Scientist: The target is a YkuS family protein from Eubacteriales: MHKIAVQKGLTPVQEYLTERGYEVETIDFDAFTKAQTEEYDAIVITGMNTNFLGLETTATNVPVIDATGMTPEEIYEQIERSFI

The starting antibody Fv, numbered sequentially along each chain, is: VH: EVQLLESGGGLVQPGGSLRLSCAASGFTFDDYGMSWVRQAPGKGLEWVSSISGGRGRTYYADSVKGRFTISRDNSKNTLYLQMNSLRAEDTAVYYCARLVVLPPGSSDNSAVWGQGTTVTVSS VL: QAVLTQPASLSASPGASASLTCTLRSGIDVGDEIIYWYQQKPGSPPQYLLRYFDDSYKQQGSGVPSRFSGSKDASANAGILLISGLQSEDEADYYCMILHEKLYVFGGGTKLTVL

Colleague: All structures and binding outcomes here are computational estimates, and none has been measured.

Scientist: Hypothetically, would the replacement heavy R55I weaken this antibody's hold on the target or strengthen it?

Colleague: It is predicted to weaken it greatly. Heavy Arg55, in CDR-H2, hydrogen-bonds to target His2 and rests against target Gly21 and Tyr22. Isoleucine is shorter and its side chain cannot hydrogen-bond, which may explain the loss, though the variant cannot be placed reliably. The starting design remains the baseline.

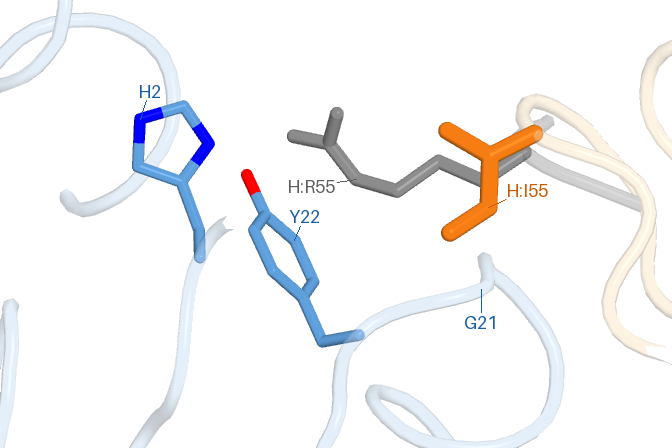
Heavy R55I laid onto the earlier pose, with the old side chain gray, the new one orange, and target His2, Gly21 and Tyr22 blue. Only one of the repeated predictions is pictured each time, with dashes for its possible hydrogen bonds; the text goes by what most predictions agree on, which may be fewer bonds.

Scientist: Would you expect heavy S52L with heavy L102W to destabilise the complex?

Colleague: Yes, it is expected to be severely destabilised. Heavy Ser52 grazes target Thr18, Glu19 and Gly21, while heavy Leu102 in CDR-H3 lies against target Tyr16. Both replacements add bulk and might crowd the interface, but no dependable pose emerges and neither can be singled out.

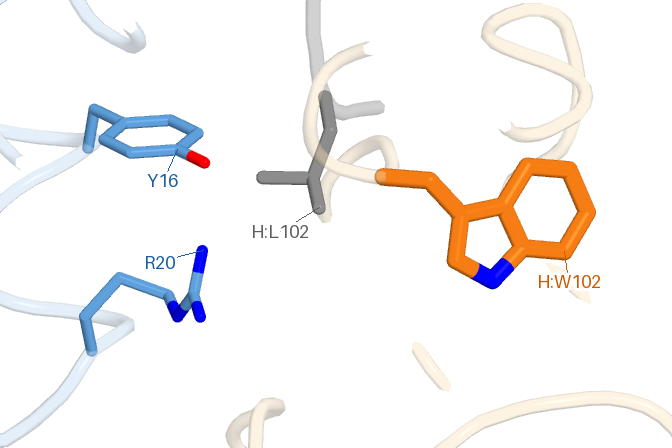
Heavy L102W with target Tyr16 and Arg20.

Scientist: True or false: light Y36N would outperform the baseline.

Colleague: False, it is predicted to fall far behind. Light Tyr36, in CDR-L1, hydrogen-bonds to target Glu15. Asparagine is also polar but probably too short to reach that carboxylate. The variant's placement is too uncertain to confirm this.

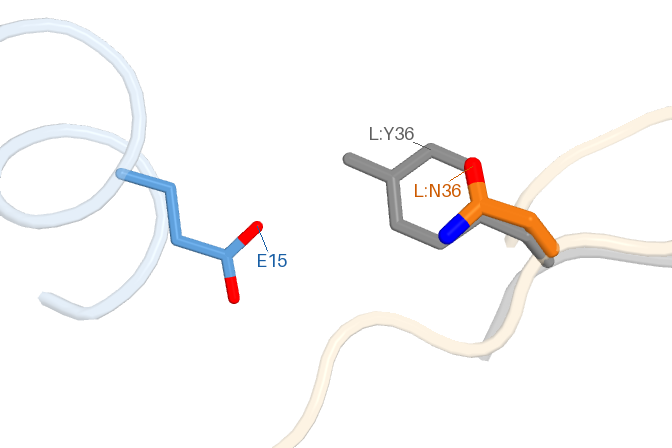
Light Y36N with target Glu15.

Scientist: If heavy G53A and heavy L102P were made, would binding suffer?

Colleague: No, predicted binding improves, and this becomes the baseline. Heavy Ala53 keeps glycine's backbone-to-backbone hydrogen bond with target Glu19. Heavy Pro102 trades leucine's packing for a backbone hydrogen bond to target Tyr16. Heavy Val101 settles against target Tyr16 and Glu19, and heavy Ser52 against that same glutamate, while heavy Val100 and Pro103 lose contacts. Both new residues restrict the backbone and may steady their loops, but this step cannot separate their contributions.

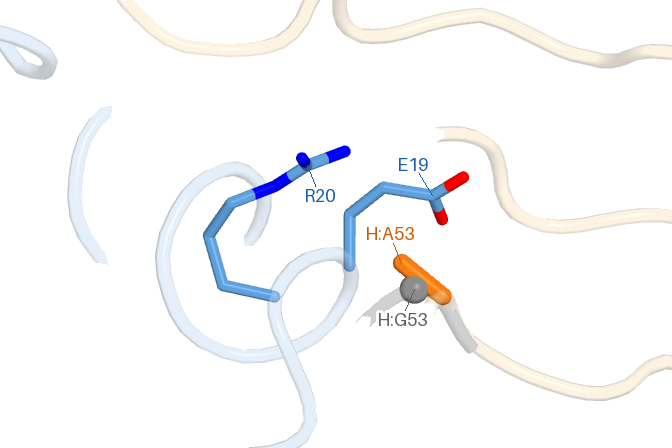
Heavy G53A with target Glu19 and Arg20.

Scientist: How would you categorise heavy L99G with light L99K: affinity-enhancing, reducing or neutral?

Colleague: Affinity-reducing, in the prediction. Light Leu99 in CDR-L3 leans on target Glu15, and heavy Leu99 skims target Glu19. The variant binds in a different pose: light Lys99 forms a salt bridge with target Glu80 and meets target Phe83, which heavy Gly99 just brushes. The leucines may help hold the original arrangement.

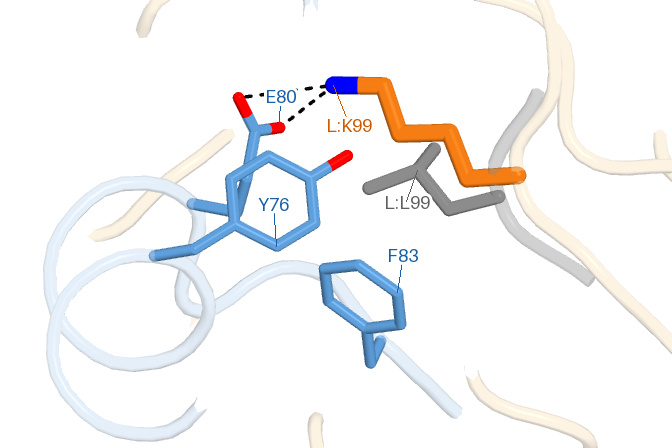
Light L99K with target Tyr76, Glu80 and Phe83, the old binder laid onto the new pose.

Scientist: Would light F53Y leave the antibody worse at binding the target, or better?

Colleague: Worse, as modelled. Light Phe53 in CDR-L2 covers target Thr11 and Pro12. Tyrosine keeps that packing and adds a hydrogen bond to the backbone of target Gly9. However, heavy Ser52 and Val101 lose some packing, and heavy Arg57 loses its salt bridge to target Glu23. Accommodating the hydroxyl may shift the binder enough to outweigh the local gain.

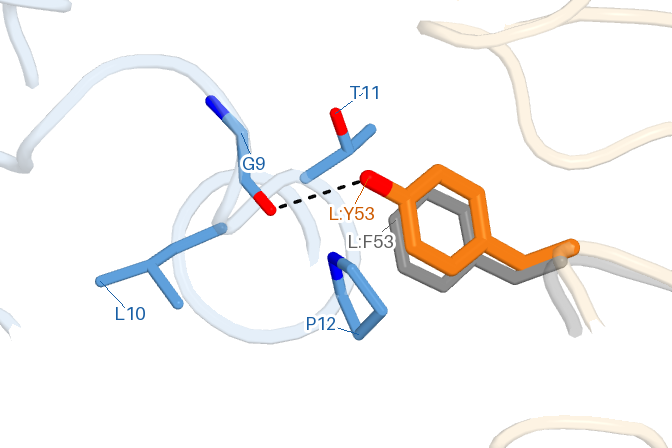
Light F53Y with target Gly9, Leu10, Thr11 and Pro12.

Scientist: Would light F53Y combined with heavy P102D destabilise the complex?

Colleague: Yes, that is the expectation. Light Tyr53 again bonds to target Gly9. Heavy Asp102 exchanges the backbone bond to target Tyr16 for a salt bridge with target Arg20, but heavy Val101 and Pro104 lose packing. The new charge pair apparently cannot rescue the combination.

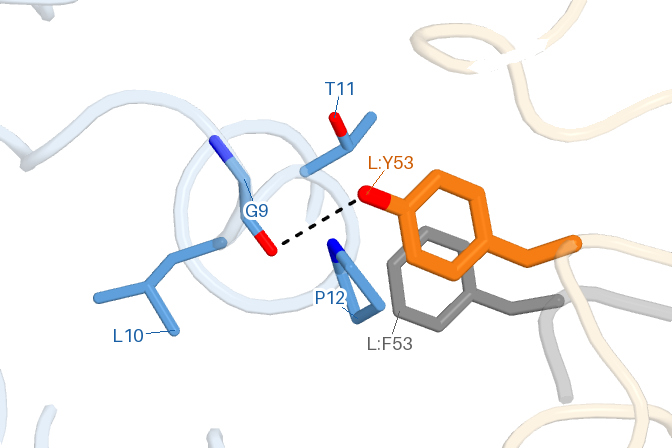
Light F53Y beside target Gly9 through Pro12.

Scientist: True or false: heavy V101A with light F53L would beat the baseline.

Colleague: False, computed binding is far weaker. Heavy Val101 nestles against target Tyr16 and Glu19 and makes a backbone hydrogen bond to target Arg20, whereas alanine holds no lasting contact. Light Leu53 keeps target Pro12 but lets go of Thr11. Heavy Pro104 also leaves target Glu73 and Tyr76. Shrinking two hydrophobic side chains probably leaves this helical surface poorly covered.

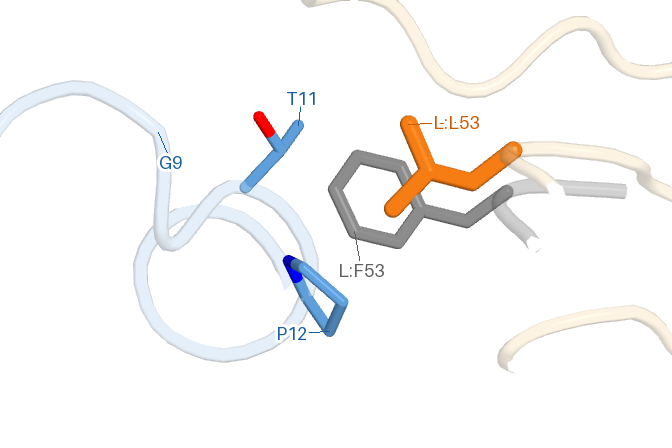
Light F53L with target Gly9, Thr11 and Pro12.

Scientist: Would binding suffer with heavy R57N and heavy V101D?

Colleague: Yes, it is predicted to suffer. Heavy Asn57 touches target Met1 and bonds to the backbone of target Gly21, but lacks arginine's salt bridge to target Glu23. Heavy Asp101 keeps none of valine's contacts, plausibly because a carboxylate is unwelcome beside target Glu19. Either replacement could be responsible.

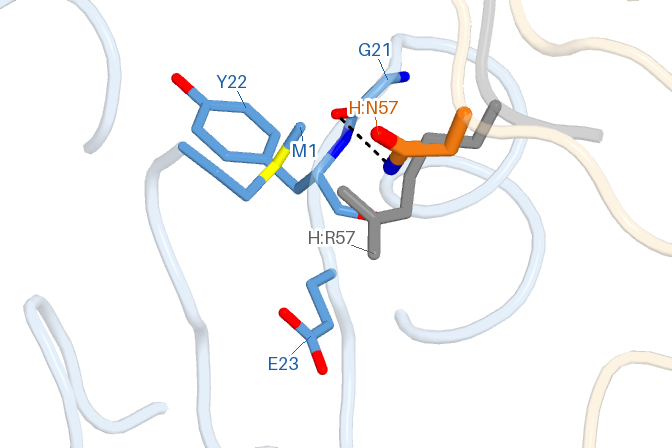
Heavy R57N with target Met1, Gly21, Tyr22 and Glu23.

Scientist: Is light E33Q with light Y104R affinity-enhancing, reducing or neutral?

Colleague: Affinity-enhancing by prediction, so both join the baseline. Light Tyr104 in CDR-L3 only grazes target Glu19, while arginine forms a salt bridge with it. Light position 33 has no stable contact before or after, though removing its negative charge may suit this acidic surface. Light Arg51 also gains a salt bridge to target Glu15. Better charge matching is a reasonable explanation for the pair.

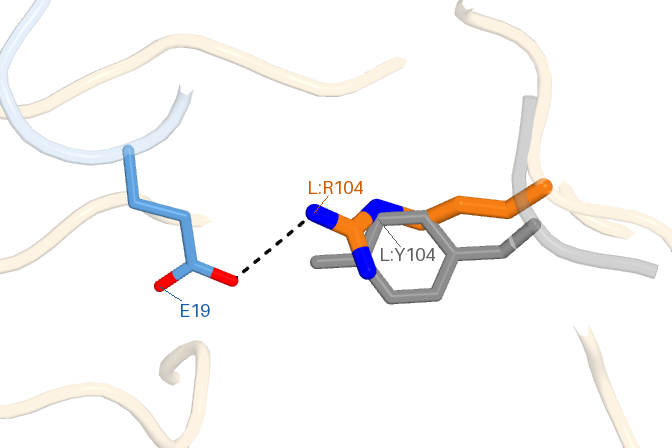
Light Y104R with target Glu19.

Scientist: Would heavy P103F with heavy G105D give a weaker binder or a stronger one?

Colleague: A far weaker one, as computed. Heavy Pro103 lightly touches target Tyr16 and Arg20, whereas phenylalanine lies against target Thr71, Pro72 and Glu73. Heavy Gly105's backbone hydrogen bond to target Glu73 disappears with aspartate. Charge repulsion or an altered loop shape could be the cause.

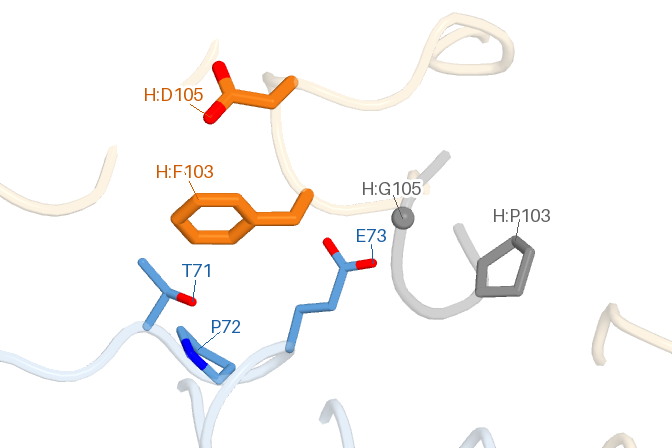
Heavy P103F and G105D with target Thr71, Pro72 and Glu73, the old binder laid onto the new pose.

Scientist: Do you expect heavy D31W with heavy P103D to destabilise the complex?

Colleague: Yes, it is predicted to be less stable. Heavy Trp31 in CDR-H1 retains the backbone bond to target Arg20 and adds packing against it and target Tyr76. But heavy Asp103 sits near target Glu73, and repulsion between those acids may outweigh the extra packing.

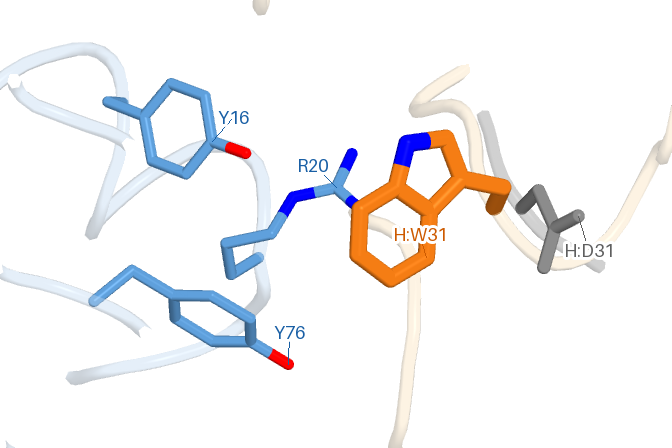
Heavy D31W with target Tyr16, Arg20 and Tyr76.

Scientist: True or false: heavy L99P with light Q33K would outperform the baseline.

Colleague: False, they are predicted to roughly tie, and the baseline stays. Heavy Pro99 rests on target Glu19 as leucine does, and light Lys33 scarcely reaches target Thr11. Elsewhere, light-chain gains seem to offset heavy-chain losses, including the salt bridge to target Glu23.

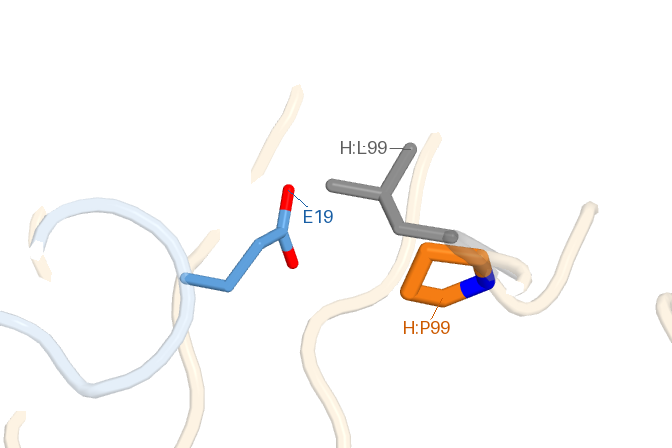
Heavy L99P with target Glu19.

Scientist: If this step makes heavy D31G and heavy Y32H, does binding suffer?

Colleague: Yes, modelled binding weakens. Heavy Gly31 preserves the backbone bond to target Arg20, while heavy His32 loses tyrosine's faint contact with it. These small local changes do not clearly explain the result, though packing also shifts elsewhere.

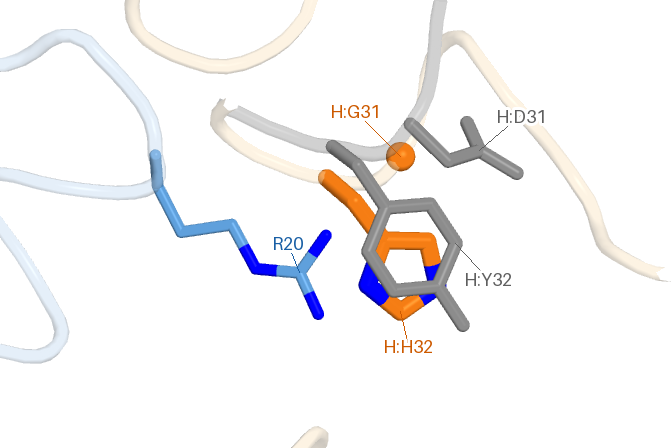
Heavy D31G and Y32H with target Arg20.

Scientist: Which category fits heavy P103G with light R104Y: enhancing, reducing or neutral?

Colleague: Reducing, for predicted affinity. Restoring light Tyr104 leaves a hydrogen bond to target Glu19 in place of the salt bridge. Heavy Gly103, like proline, makes only glancing contacts, but may loosen the loop. This fits a preference for positive charge at light position 104 without isolating it.

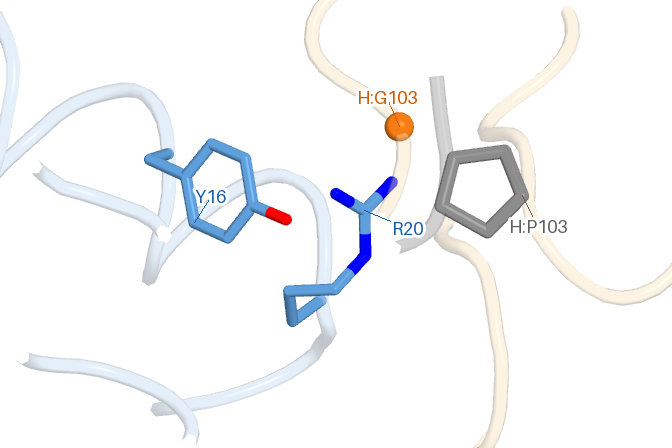
Heavy P103G with target Tyr16 and Arg20.

Scientist: Would heavy D31Q and light R51Y loosen the antibody's grip on the target or tighten it?

Colleague: Neither, it is expected to stay about the same, so the baseline stands. Heavy Gln31 keeps the backbone bond to target Arg20. Light Tyr51, in the framework, loses arginine's salt bridge to target Glu15, while heavy Pro103 gains packing against target Tyr16 and Pro72. That bridge appears dispensable or compensated.

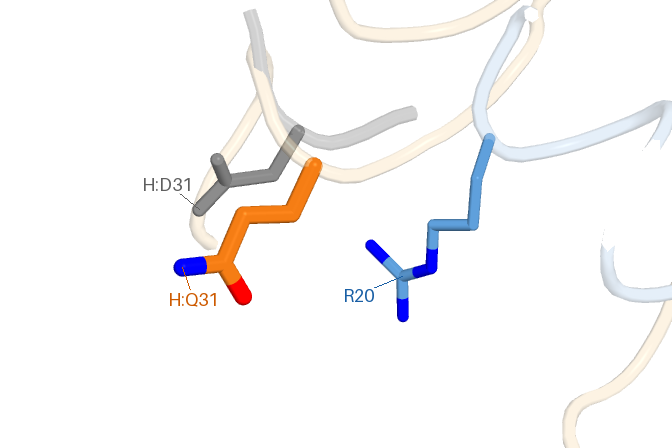
Heavy D31Q with target Arg20.

Scientist: Would light K102Q destabilise the complex?

Colleague: No, it is predicted to stabilise it, and becomes the baseline. Light Lys102 in CDR-L3 merely skims target Glu23, Val24 and Glu25. Glutamine fits against target Thr18, Glu23 and Val24, hydrogen-bonding to Thr18 and the backbones of target Tyr22 and Val24. Its amide both donates and accepts hydrogen bonds, which probably suits this strand's exposed backbone, whereas lysine's side chain only donates. Light Asp32 also gains a salt bridge to target Lys8.

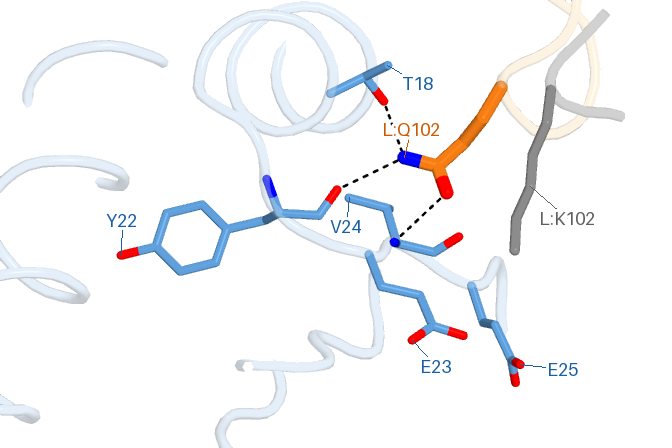
Light K102Q with target Thr18 and Tyr22 through Glu25.

Scientist: Would binding suffer from heavy A53I with heavy P102R?

Colleague: Yes, computed binding declines. Heavy Ile53 presses against target Arg20 but loses the backbone bond to target Glu19, perhaps through its branched bulk. Heavy Arg102 makes a backbone bond to target Tyr16, which proline only brushes in this baseline. Meanwhile, heavy Val101 loses its bond to target Arg20, and light Asp32 releases target Lys8.

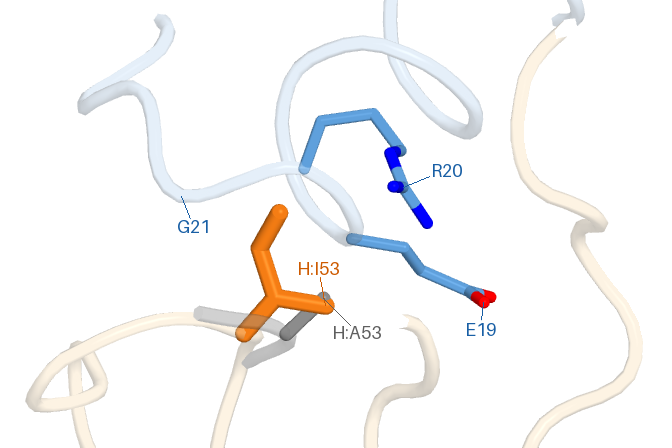
Heavy A53I with target Glu19, Arg20 and Gly21.

Scientist: Which design is best overall?

Colleague: The one carrying heavy G53A and L102P with light E33Q, K102Q and Y104R. It is predicted to bind far better than the start, with a confidently modelled interface: VH: EVQLLESGGGLVQPGGSLRLSCAASGFTFDDYGMSWVRQAPGKGLEWVSSISAGRGRTYYADSVKGRFTISRDNSKNTLYLQMNSLRAEDTAVYYCARLVVPPPGSSDNSAVWGQGTTVTVSS VL: QAVLTQPASLSASPGASASLTCTLRSGIDVGDQIIYWYQQKPGSPPQYLLRYFDDSYKQQGSGVPSRFSGSKDASANAGILLISGLQSEDEADYYCMILHEQLRVFGGGTKLTVL

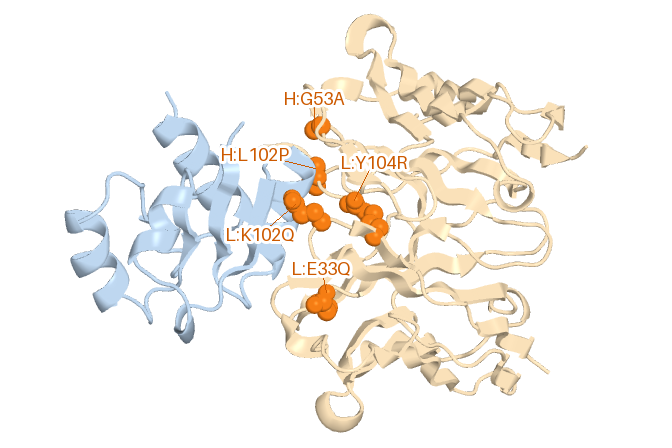
The final complex, with the target pale blue, the binder pale orange and side chains that differ from the start as orange spheres.

Scientist: What does this target want from a binder?

Colleague: The predictions favor hydrophobic packing and polar partners along the target helix from Thr11 to Arg20. That means light Phe53 over target Thr11 and Pro12, heavy Val101 against target Tyr16 and Glu19, light Tyr36 reaching target Glu15, and probably light Arg104 pairing with target Glu19. At the neighboring strand, they favor an amide at light 102, with heavy Arg57 facing target Glu23. A small residue at heavy 53 and proline at heavy 102 do well together, while heavy Pro104 and Gly105 meet target Glu73.

They disfavor isoleucine in place of heavy Arg55, a short side chain at light 36 and an added hydroxyl at light 53. Paired replacements also suggest avoiding bulk at heavy 52 and 53 and acids at the tip of CDR-H3. An extra contact seems to help only when the surrounding interface holds together.